Varying a minibinder against a Bacillota AAA family ATPase

The starting design is a minibinder of 79 residues whose three helices lie against loops and helices of an AAA family ATPase from Bacillota. The structures and binding effects described here are model predictions, and experiments might show something different.

The target, possibly one domain of the full protein: MLKKFAVENFKNFQERIVLDLSDTNKYTFNSQLISNNIAQDIVIFGKNGSGKSNLCYAIMDIINNLTNYDKTIPDIHPMVNLNSDKDFASFHYEFAFSDHTLTYDYKKNAKNEFLIETLKIDHEEYIHYNYQDDCGFTKLPGTETLNTKLDTKTLSFVKYVAANSVLQDQEINNVFLEFIDYVKRMLMFYSLKENKYYGYTIGSEDIMDKIVRMGKLKDFEKFLCSLELPCQLESEMINGRHEVYVIFTHGKARFYDIASTGTKALTLFYYWLIQANQASLIIMDEFDAFYHYELSETIVKTILQSVKGQAIFTSHNTGLMNNTLFRPDCLYILSKKGLHPLSHLTDKELREAHNLQKMYKAGAFDEEG

The starting binder: SLEEQWDEAYERWEELHEQMEELFERKKAEFAAQGEYLSFLAVVDRIDNNPEWRAIQQGIVATYMLMKELEAQIEAANQ

Co-folded model of the target and the binder:
């Protein structure tokens, strides 16, 4: 599980910003949101160019290092803060895998060139590369014969080790492979309007064809029925693509010709949901900006129940700032003064019966300006 | 200031969400008065073409896009 993230000198984050998912309280309600003292599911709120989307892009930057995923999404590359003396951004990740801690640290410049890359397991350096000196090492068992000279500043040495080594079944190697697997299964949804993904899958304009090709059309019918939208769905192959129809007593109509905006939103969400089942981390950036609160609540409930990995939601809708779905140590505010859970933004003891949204609107979580 | 403009856009966006919720509850009650006890999504399906509902949805999208534009301007001013 991701336990901690930090970034410095990245876009609007000149100073170091920290997301510490291990900083949890002893609440007895909604205990399913915490796994091994790590927040599994959180919501991040913020105002006035707080950089919620930039934080999400910063967290996802690791997939650029450790995967070969399609880079058709522009502007995911690190951007150095222009008010800083430093020409590089610094990234820190901390993971808990079984009873082990893995830390991964790197620095990149605005040209997406590495300066340094370090991986530690249980506070011991196993992989290190200095790109200025073009030298480094790996101490992973089975890497003793690996050539440790990259002759490039754009290739992650950690990725090179993972791709060019036969790692035997040993505890340290299994922790490293869990880390690589975690990164490969990260997924960010970042555009409601354009159906865009960043991670192990790419958004598609032909959602219904893909649902049918995955053999999921009957499952989708059951999903709509469970939300009290019963319909009979059938497909036909037309011009090399599956068209989906709603069946009525006296005819049929194309699904997308008659689907409401709410049903189209649920279709998109269903497609995300069947992709997200394999996710180690799903990031849902401003997923609820257009929706009625009950649809947003339904989406959150479904993710919390169905996705085994971690989830990060970002939202402007403070209706999600509640103790029914979440808890004070899983609700974060991003501001100029950093990123903090509600439990750290007041001296008041927060209880299940409190109306957190009302408290927020009354200024209970405001920092002195 | 840009921050004040963002706060105004956010307040308008919230107001439109409140109007959306109020219209939804009114329509749900009208259906119930006709003997139709519809789920949340069945109500949304029935009112999807309502002009007032569509105008609120368009306002929500427009105010959100204004918030995103103002955020980009605030970020540019802070770099």
């Amino acid at each position: 599980m991701l336990k901690k993230f930090a970034v410095e000198n990245f876009k609007n984050f000149q100073e170091r910003i920290v997301l510490d998912l291990s900083d949890t309280n002893k609440y007895t309600f909604n205990s399913q949101l915490i796994s091994n003292n790590i927040a599994q599911d959180i919501v991040i709120f913020g105002k006035n160019g707080s950089g919620k989307s930039n934080l999400c892009y910063a967290i996802m930057d690791i997939i650029n290092n450790l995967t070969n995923y399609d880079k058709t999404i522009p502007d995911i590359h690190p951007m150095v803060n222009l008010n800083s003396d430093k020409d590089f951004a610094s990234f820190h990740y901390e993971f808990a895998f079984s009873d082990h801690t893995l830390t991964y640290d790197y620095k990149k410049n605005a040209k997406n060139e590495f300066l340094i890359e370090t991986l530690k397991i249980d506070h011991e350096e196993y992989i290190h590369y200095n790109y200025q000196d073009d030298c480094g090492f790996t101490k992973l068992p089975g890497t003793e014969t690996l050539n440790t000279k990259l002759d490039t500043k754009t290739l992650s040495f950690v990725k090179y080790v993972a791709a060019n080594s036969v790692l035997q079944d040993q505890e340290i190697n299994n922790v490293f492979l869990e880390f690589i697997d975690y990164v490969k299964r990260m997924l960010m949804f970042y555009s409601l309007k354009e159906n865009k993904y960043y991670g192990y899958t790419i958004g598609s304009e032909d959602i219904m064809d893909k649902i049918v090709r995955m053999g999921k059309l009957k499952d989708f019918e059951k999903f709509l029925c469970s939300l009290e939208l019963p319909c009979q769905l059938e497909s036909e192959m037309i011009n090399g693509r599956h068209e989906v129809y709603v069946i009525f007593t006296h005819g049929k109509a194309r699904f997308y010709d008659i689907a409401s905006t709410g049903t189209k939103a649920l279709t998109l969400f269903y497609y995300w949901l069947i992709q997200a089942n394999q996710a180690s981390l799903i990031i849902m950036d401003e997923f609820d900006a257009f929706y009625h609160y009950e649809l947003s609540e339904t989406i959150v409930k479904t993710i919390l129940q169905s996705v085994k990995g971690q989830a990060i939601f970002t939202s402007h809708n403070t209706g999600l700032m509640n103790n029914t779905l979440f808890r004070p140590d899983c609700l974060y505010i991003l501001s100029k003064k950093g990123l903090h859970p509600l439990s750290h933004l007041t001296d008041k003891e927060l209880r299940e019966a409190h109306n957190l949204q009302k408290m927020y609107k009354a200024g209970a979580f405001d920092e002195e300006g | 200031s840009l921050e004040e403009q963002w706060d105004e856009a956010y307040e308008r966006w919230e107001e439109l969400h409140e109007q959306m919720e109020e219209l939804f509850e009114r329509k749900k009650a009208e259906f119930a008065a006709q003997g139709e006890y519809l789920s949340f999504l069945a109500v949304v399906d029935r009112i999807d073409n309502n002009p007032e509902w569509r105008a609120i949805q368009q306002g929500i999208v427009a105010t959100y896009m204004l918030m995103k534009e103002l955020e980009a301007q605030i970020e540019a001013a802070n770099q």

The binder's first helix runs from target N48 and H316 past A289 to H292. Its second helix meets a group of target leucines, while binder D45 and D48 hydrogen-bond to the target stretch from S260 to T263. The third helix covers target F290 and E286. Each trial is compared with the reference, the best design so far, which at first is this one.

The first trial makes the change F40->A in the second helix, where the phenylalanine rests against target H292, E294 and L295. At first look, the prediction is that this helps binding. Alanine keeps only the E294 contact, but binder E18 gains a salt bridge to target K361, binder E21 hydrogen-bonds to target H292, and binder L41 trades target L266 for L295. Removing the ring may let its neighbors settle more favorably. This variant becomes the reference.

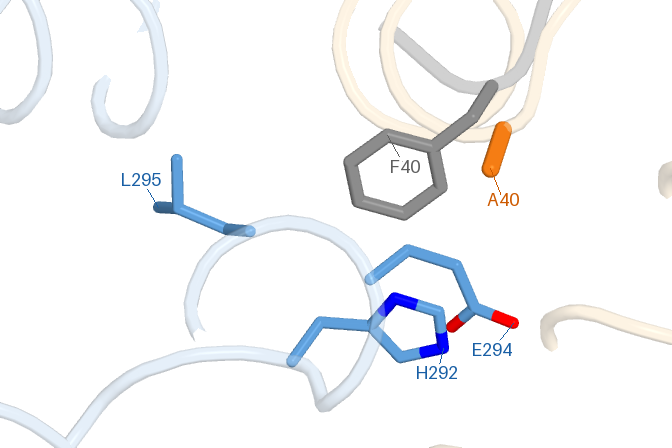
F40->A beside target H292, E294 and L295, with the old side chain in gray, the new one in orange and target residues in blue. Only one of the repeated predictions is pictured each time, with dashes for its possible hydrogen bonds; the text follows the consensus of the predictions, so the two can differ.

Next, W53->L replaces a third-helix tryptophan that touches target H292 in the reference. Per the model, binding moves neither up nor down. Leucine finds no lasting partner on the target, which suggests that the ring's contact adds little. The reference keeps W53.

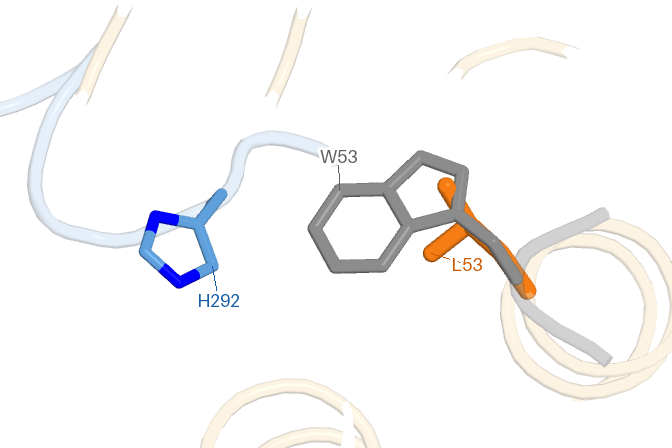
W53->L with target H292.

The third trial pairs L41->I in the second helix with D48->T in the following loop. The leucine lies among target L227, L229, L295 and T298, and the aspartate touches target S260 and hydrogen-bonds to both backbone and side chain of T261. The pair is predicted to make a looser binder than the reference. Isoleucine keeps the same partners, but threonine loses the T261 bonds, and the links from binder E18 to target K361 and binder E21 to target H292 disappear. The loss at T261 is a plausible cause, though neither change is tested alone. Both are dropped.

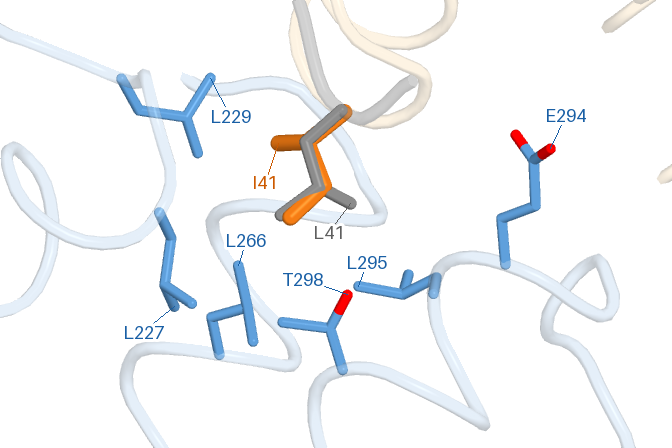
L41->I among target L227, L229, L266, E294, L295 and T298.

The fourth trial combines W6->Y with D48->Q. The first-helix tryptophan lies against target K47, N48 and H316, and the aspartate again holds target T261. The calculations indicate that the pair disfavors complex formation. Tyrosine reaches only N48, and glutamine bonds to the backbone of T261 but not its side chain. Among other shifts, binder D45 loses its bond to target T263, while binder K28 gains a salt bridge to target E294. The smaller ring or the longer, neutral loop residue could be responsible, and neither is kept.

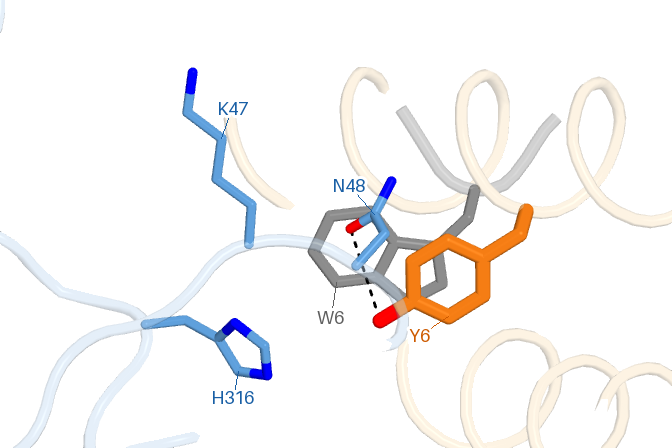
W6->Y beside target K47, N48 and H316.

E18->W then replaces the first-helix glutamate that forms a salt bridge with target K361. Predicted engagement of the target stays about the same. Tryptophan makes no stable contact, so the bridge appears dispensable, as charge pairs exposed to water often are. The reference stands.

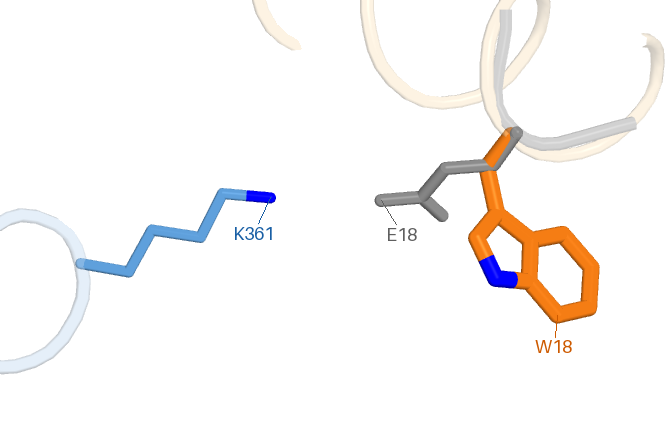
E18->W with target K361.

Further along that helix, E21->D comes with F24->M. The glutamate hydrogen-bonds to target H292 and the backbone of Y293, and the phenylalanine leans on H292. A quick read of the prediction finds the pair neutral for binding. Aspartate keeps the Y293 bond, neither new residue holds H292, and binder D7 picks up a bond to target N48. The lost contacts may be minor, or offset by the gain. Neither change is carried forward.

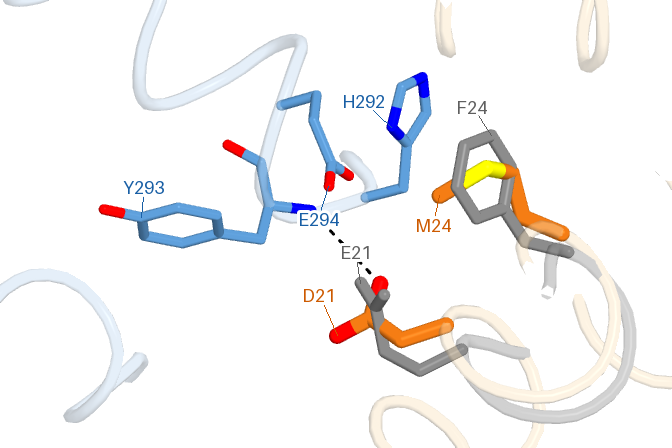
E21->D and F24->M near target H292, Y293 and E294.

The seventh trial, D7->E, lengthens a first-helix acid that has no regular target contact in the reference. According to the model, binding holds level. Glutamate only grazes target K47, probably too lightly to matter, and the bridge from binder E18 to target K361 is lost. D7 stays.

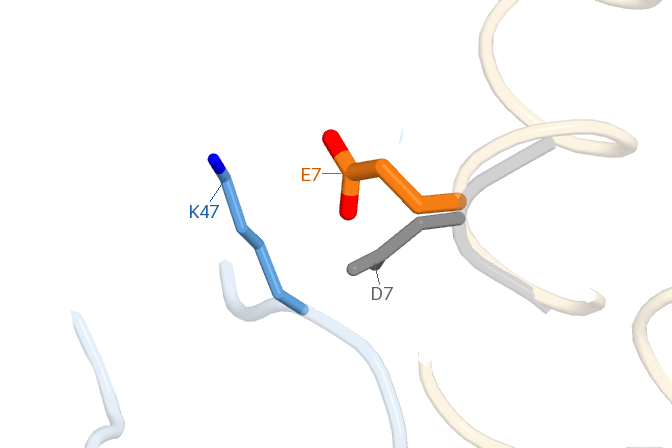
D7->E with target K47.

The eighth trial joins F24->I in the first helix to M67->D in the third. The phenylalanine contacts target H292, and the methionine target H316. Together the changes are expected to make a much tighter binder than the reference. Isoleucine still meets H292, while aspartate hydrogen-bonds to target N48. Nearby, binder W6 leaves target K47 and H316 for G49, and binder Y10 gains contact with N48 while losing its bond to the H316 backbone. Binder S39 also bonds to target E228. A short polar side chain may suit the N48 loop better than methionine does, but the credit cannot be divided between the changes. Both enter the reference.

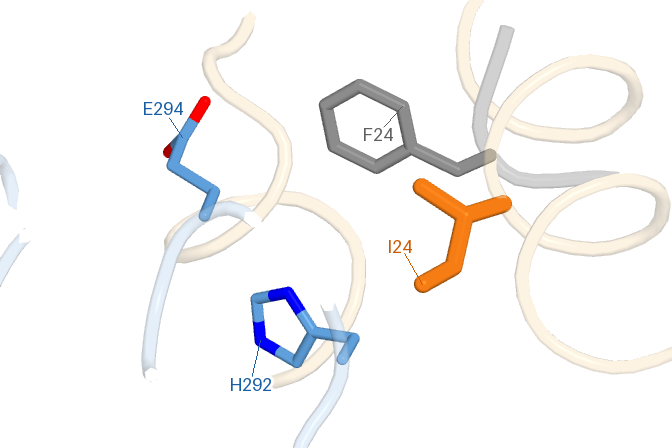
F24->I beside target H292 and E294.

L41->I now returns alongside Q57->Y in the third helix. In this reference the leucine touches target L227, H292, E294 and L295, while the glutamine just brushes target F290. The calculations indicate that this pair favors complex formation. Isoleucine sits against target L229, E294, L295 and T298, and tyrosine lies against target T261 and F290. The aromatic ring plausibly covers surface that glutamine leaves open, although its effect is not isolated. Because L41->I appears in both a losing and a winning pair, its own value remains uncertain. Both changes join the reference.

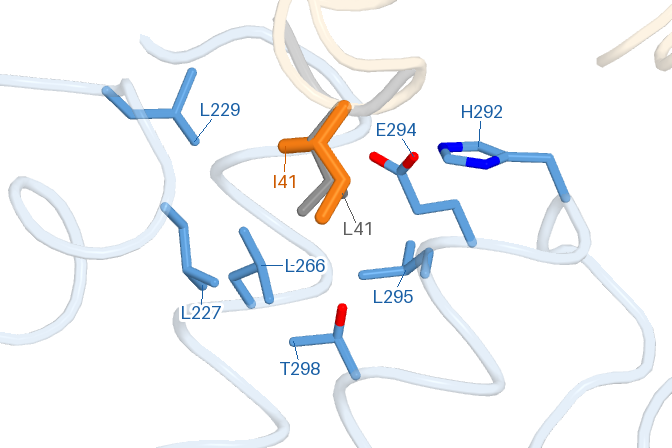
L41->I among target L227, L229, L266, H292, E294, L295 and T298.

The tenth trial makes I41->H and D45->Y in the second helix. The isoleucine occupies the patch around target L229 and L295, and the aspartate touches L229 and hydrogen-bonds to target S260 and T263. Modelled engagement of the target wanes sharply. Histidine bonds to target H292, E294 and T298 but leaves L229, and tyrosine loses both of the aspartate's bonds. The likely costs are a polar ring beside leucines and a bulky one where a small acid fits, in unknown proportion. The reference is unchanged.

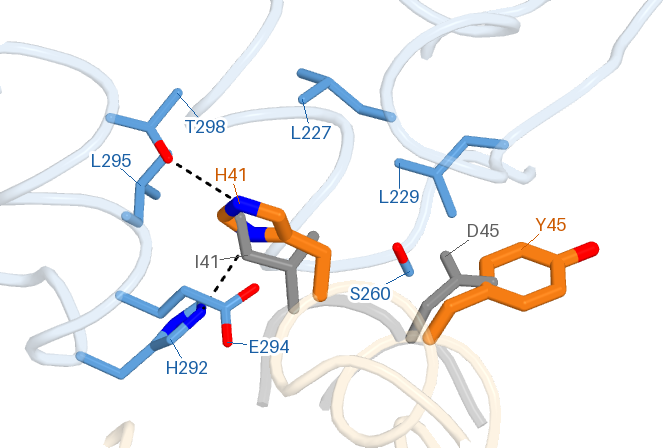
I41->H and D45->Y with target L227, L229, S260, H292, E294, L295 and T298.

The next trial couples H17->Y with I41->N. The first-helix histidine bonds to the backbone of target A289, and the isoleucine contacts target L229, E294, L295 and T298. On a first pass, the pair seems to hurt predicted binding. Tyrosine exchanges the A289 bond for bonds to target N317 and the backbones of Y291 and Y293. Asparagine bonds to target H292, E294, T298 and the L295 backbone, but loses L229. New hydrogen bonds must repay the cost of stripping water from polar groups, and these may not make up for lost nonpolar contact. Either change could be at fault, and both are set aside.

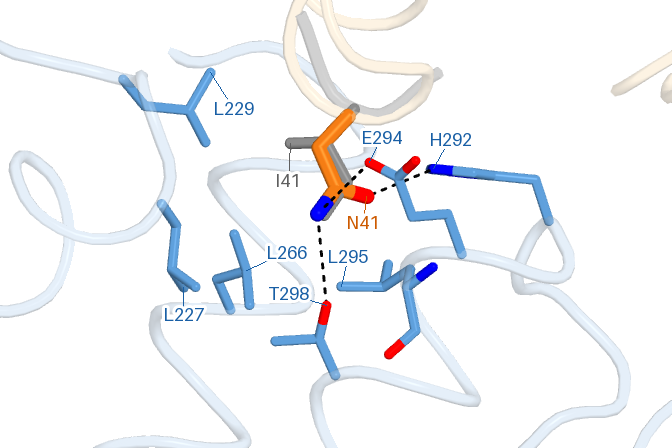
I41->N among target L227, L229, L266, H292, E294, L295 and T298.

Q79->I alters the binder's C-terminal residue, which rests on target L82. Per the model, binding neither rises nor falls. Isoleucine touches the same leucine, and a chain end may be too mobile to profit from a more hydrophobic side chain. Q79 is retained.

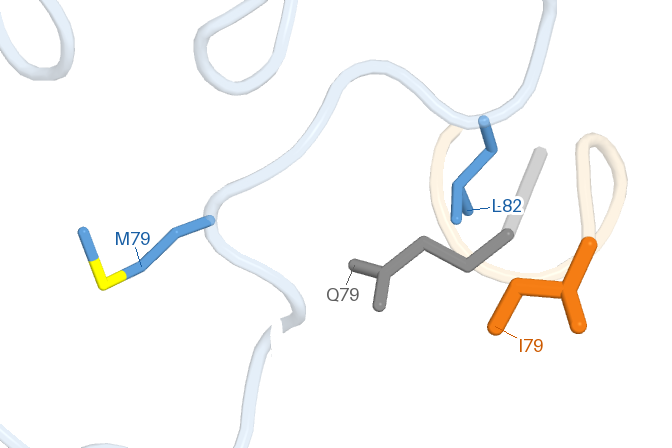
Q79->I near target M79 and L82.

The thirteenth trial combines Y10->F in the first helix with A42->T in the second. The tyrosine lies against target N48 and H316, and the alanine scarcely reaches target E228. The resulting binder is predicted to be neither tighter nor looser. Phenylalanine keeps both partners, suggesting that the hydroxyl is unnecessary here, and threonine only skims target L227 and E228. Neither change is adopted.

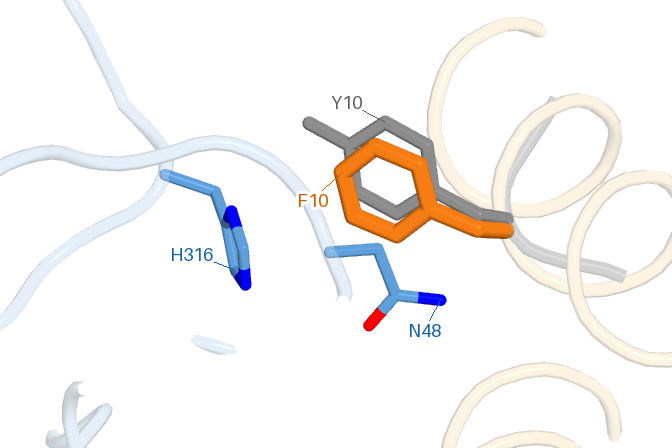
Y10->F beside target N48 and H316.

The best design overall carries F24->I, F40->A, L41->I, Q57->Y and M67->D. It is predicted to bind far better than the start, and its interface is modelled with confidence.

Its sequence: SLEEQWDEAYERWEELHEQMEELIERKKAEFAAQGEYLSAIAVVDRIDNNPEWRAIYQGIVATYMLDKELEAQIEAANQ

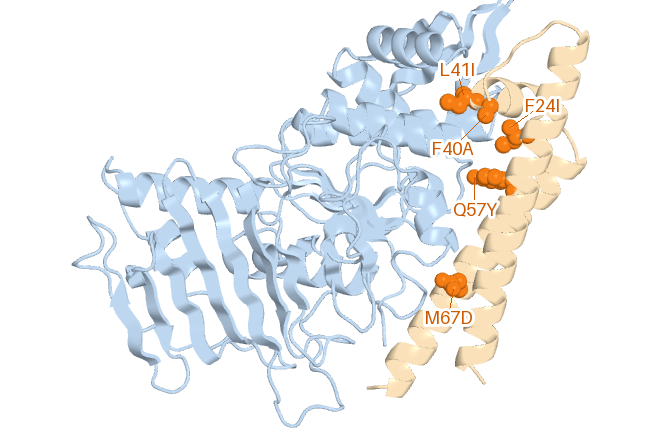
The whole final complex, with the target in pale blue, the binder in pale orange and side chains that differ from the start as orange spheres.

Against this target, the predictions favor short acids at binder positions 45 and 48, bonding to target S260, T261 and T263, with a small residue at binder position 40 and a branched hydrophobic one at 41 beside the target's leucines. They also favor aspartate at 67 facing target N48, isoleucine at 24 against target H292, and tyrosine at 57 over target F290. Of these preferences, only the one at position 40 rests on a change made alone.

The favored design also keeps aromatic rings at binder positions 6 and 10 by target N48, binder W13 and H17 bonded to the backbone of target A289, binder I60, V61 and Y64 around target F290, and binder K68 paired with target E286, though most of these are never varied. The predictions argue against polar residues at position 41, against replacing D45 or D48, and against assuming that extra hydrogen bonds alone will improve a design.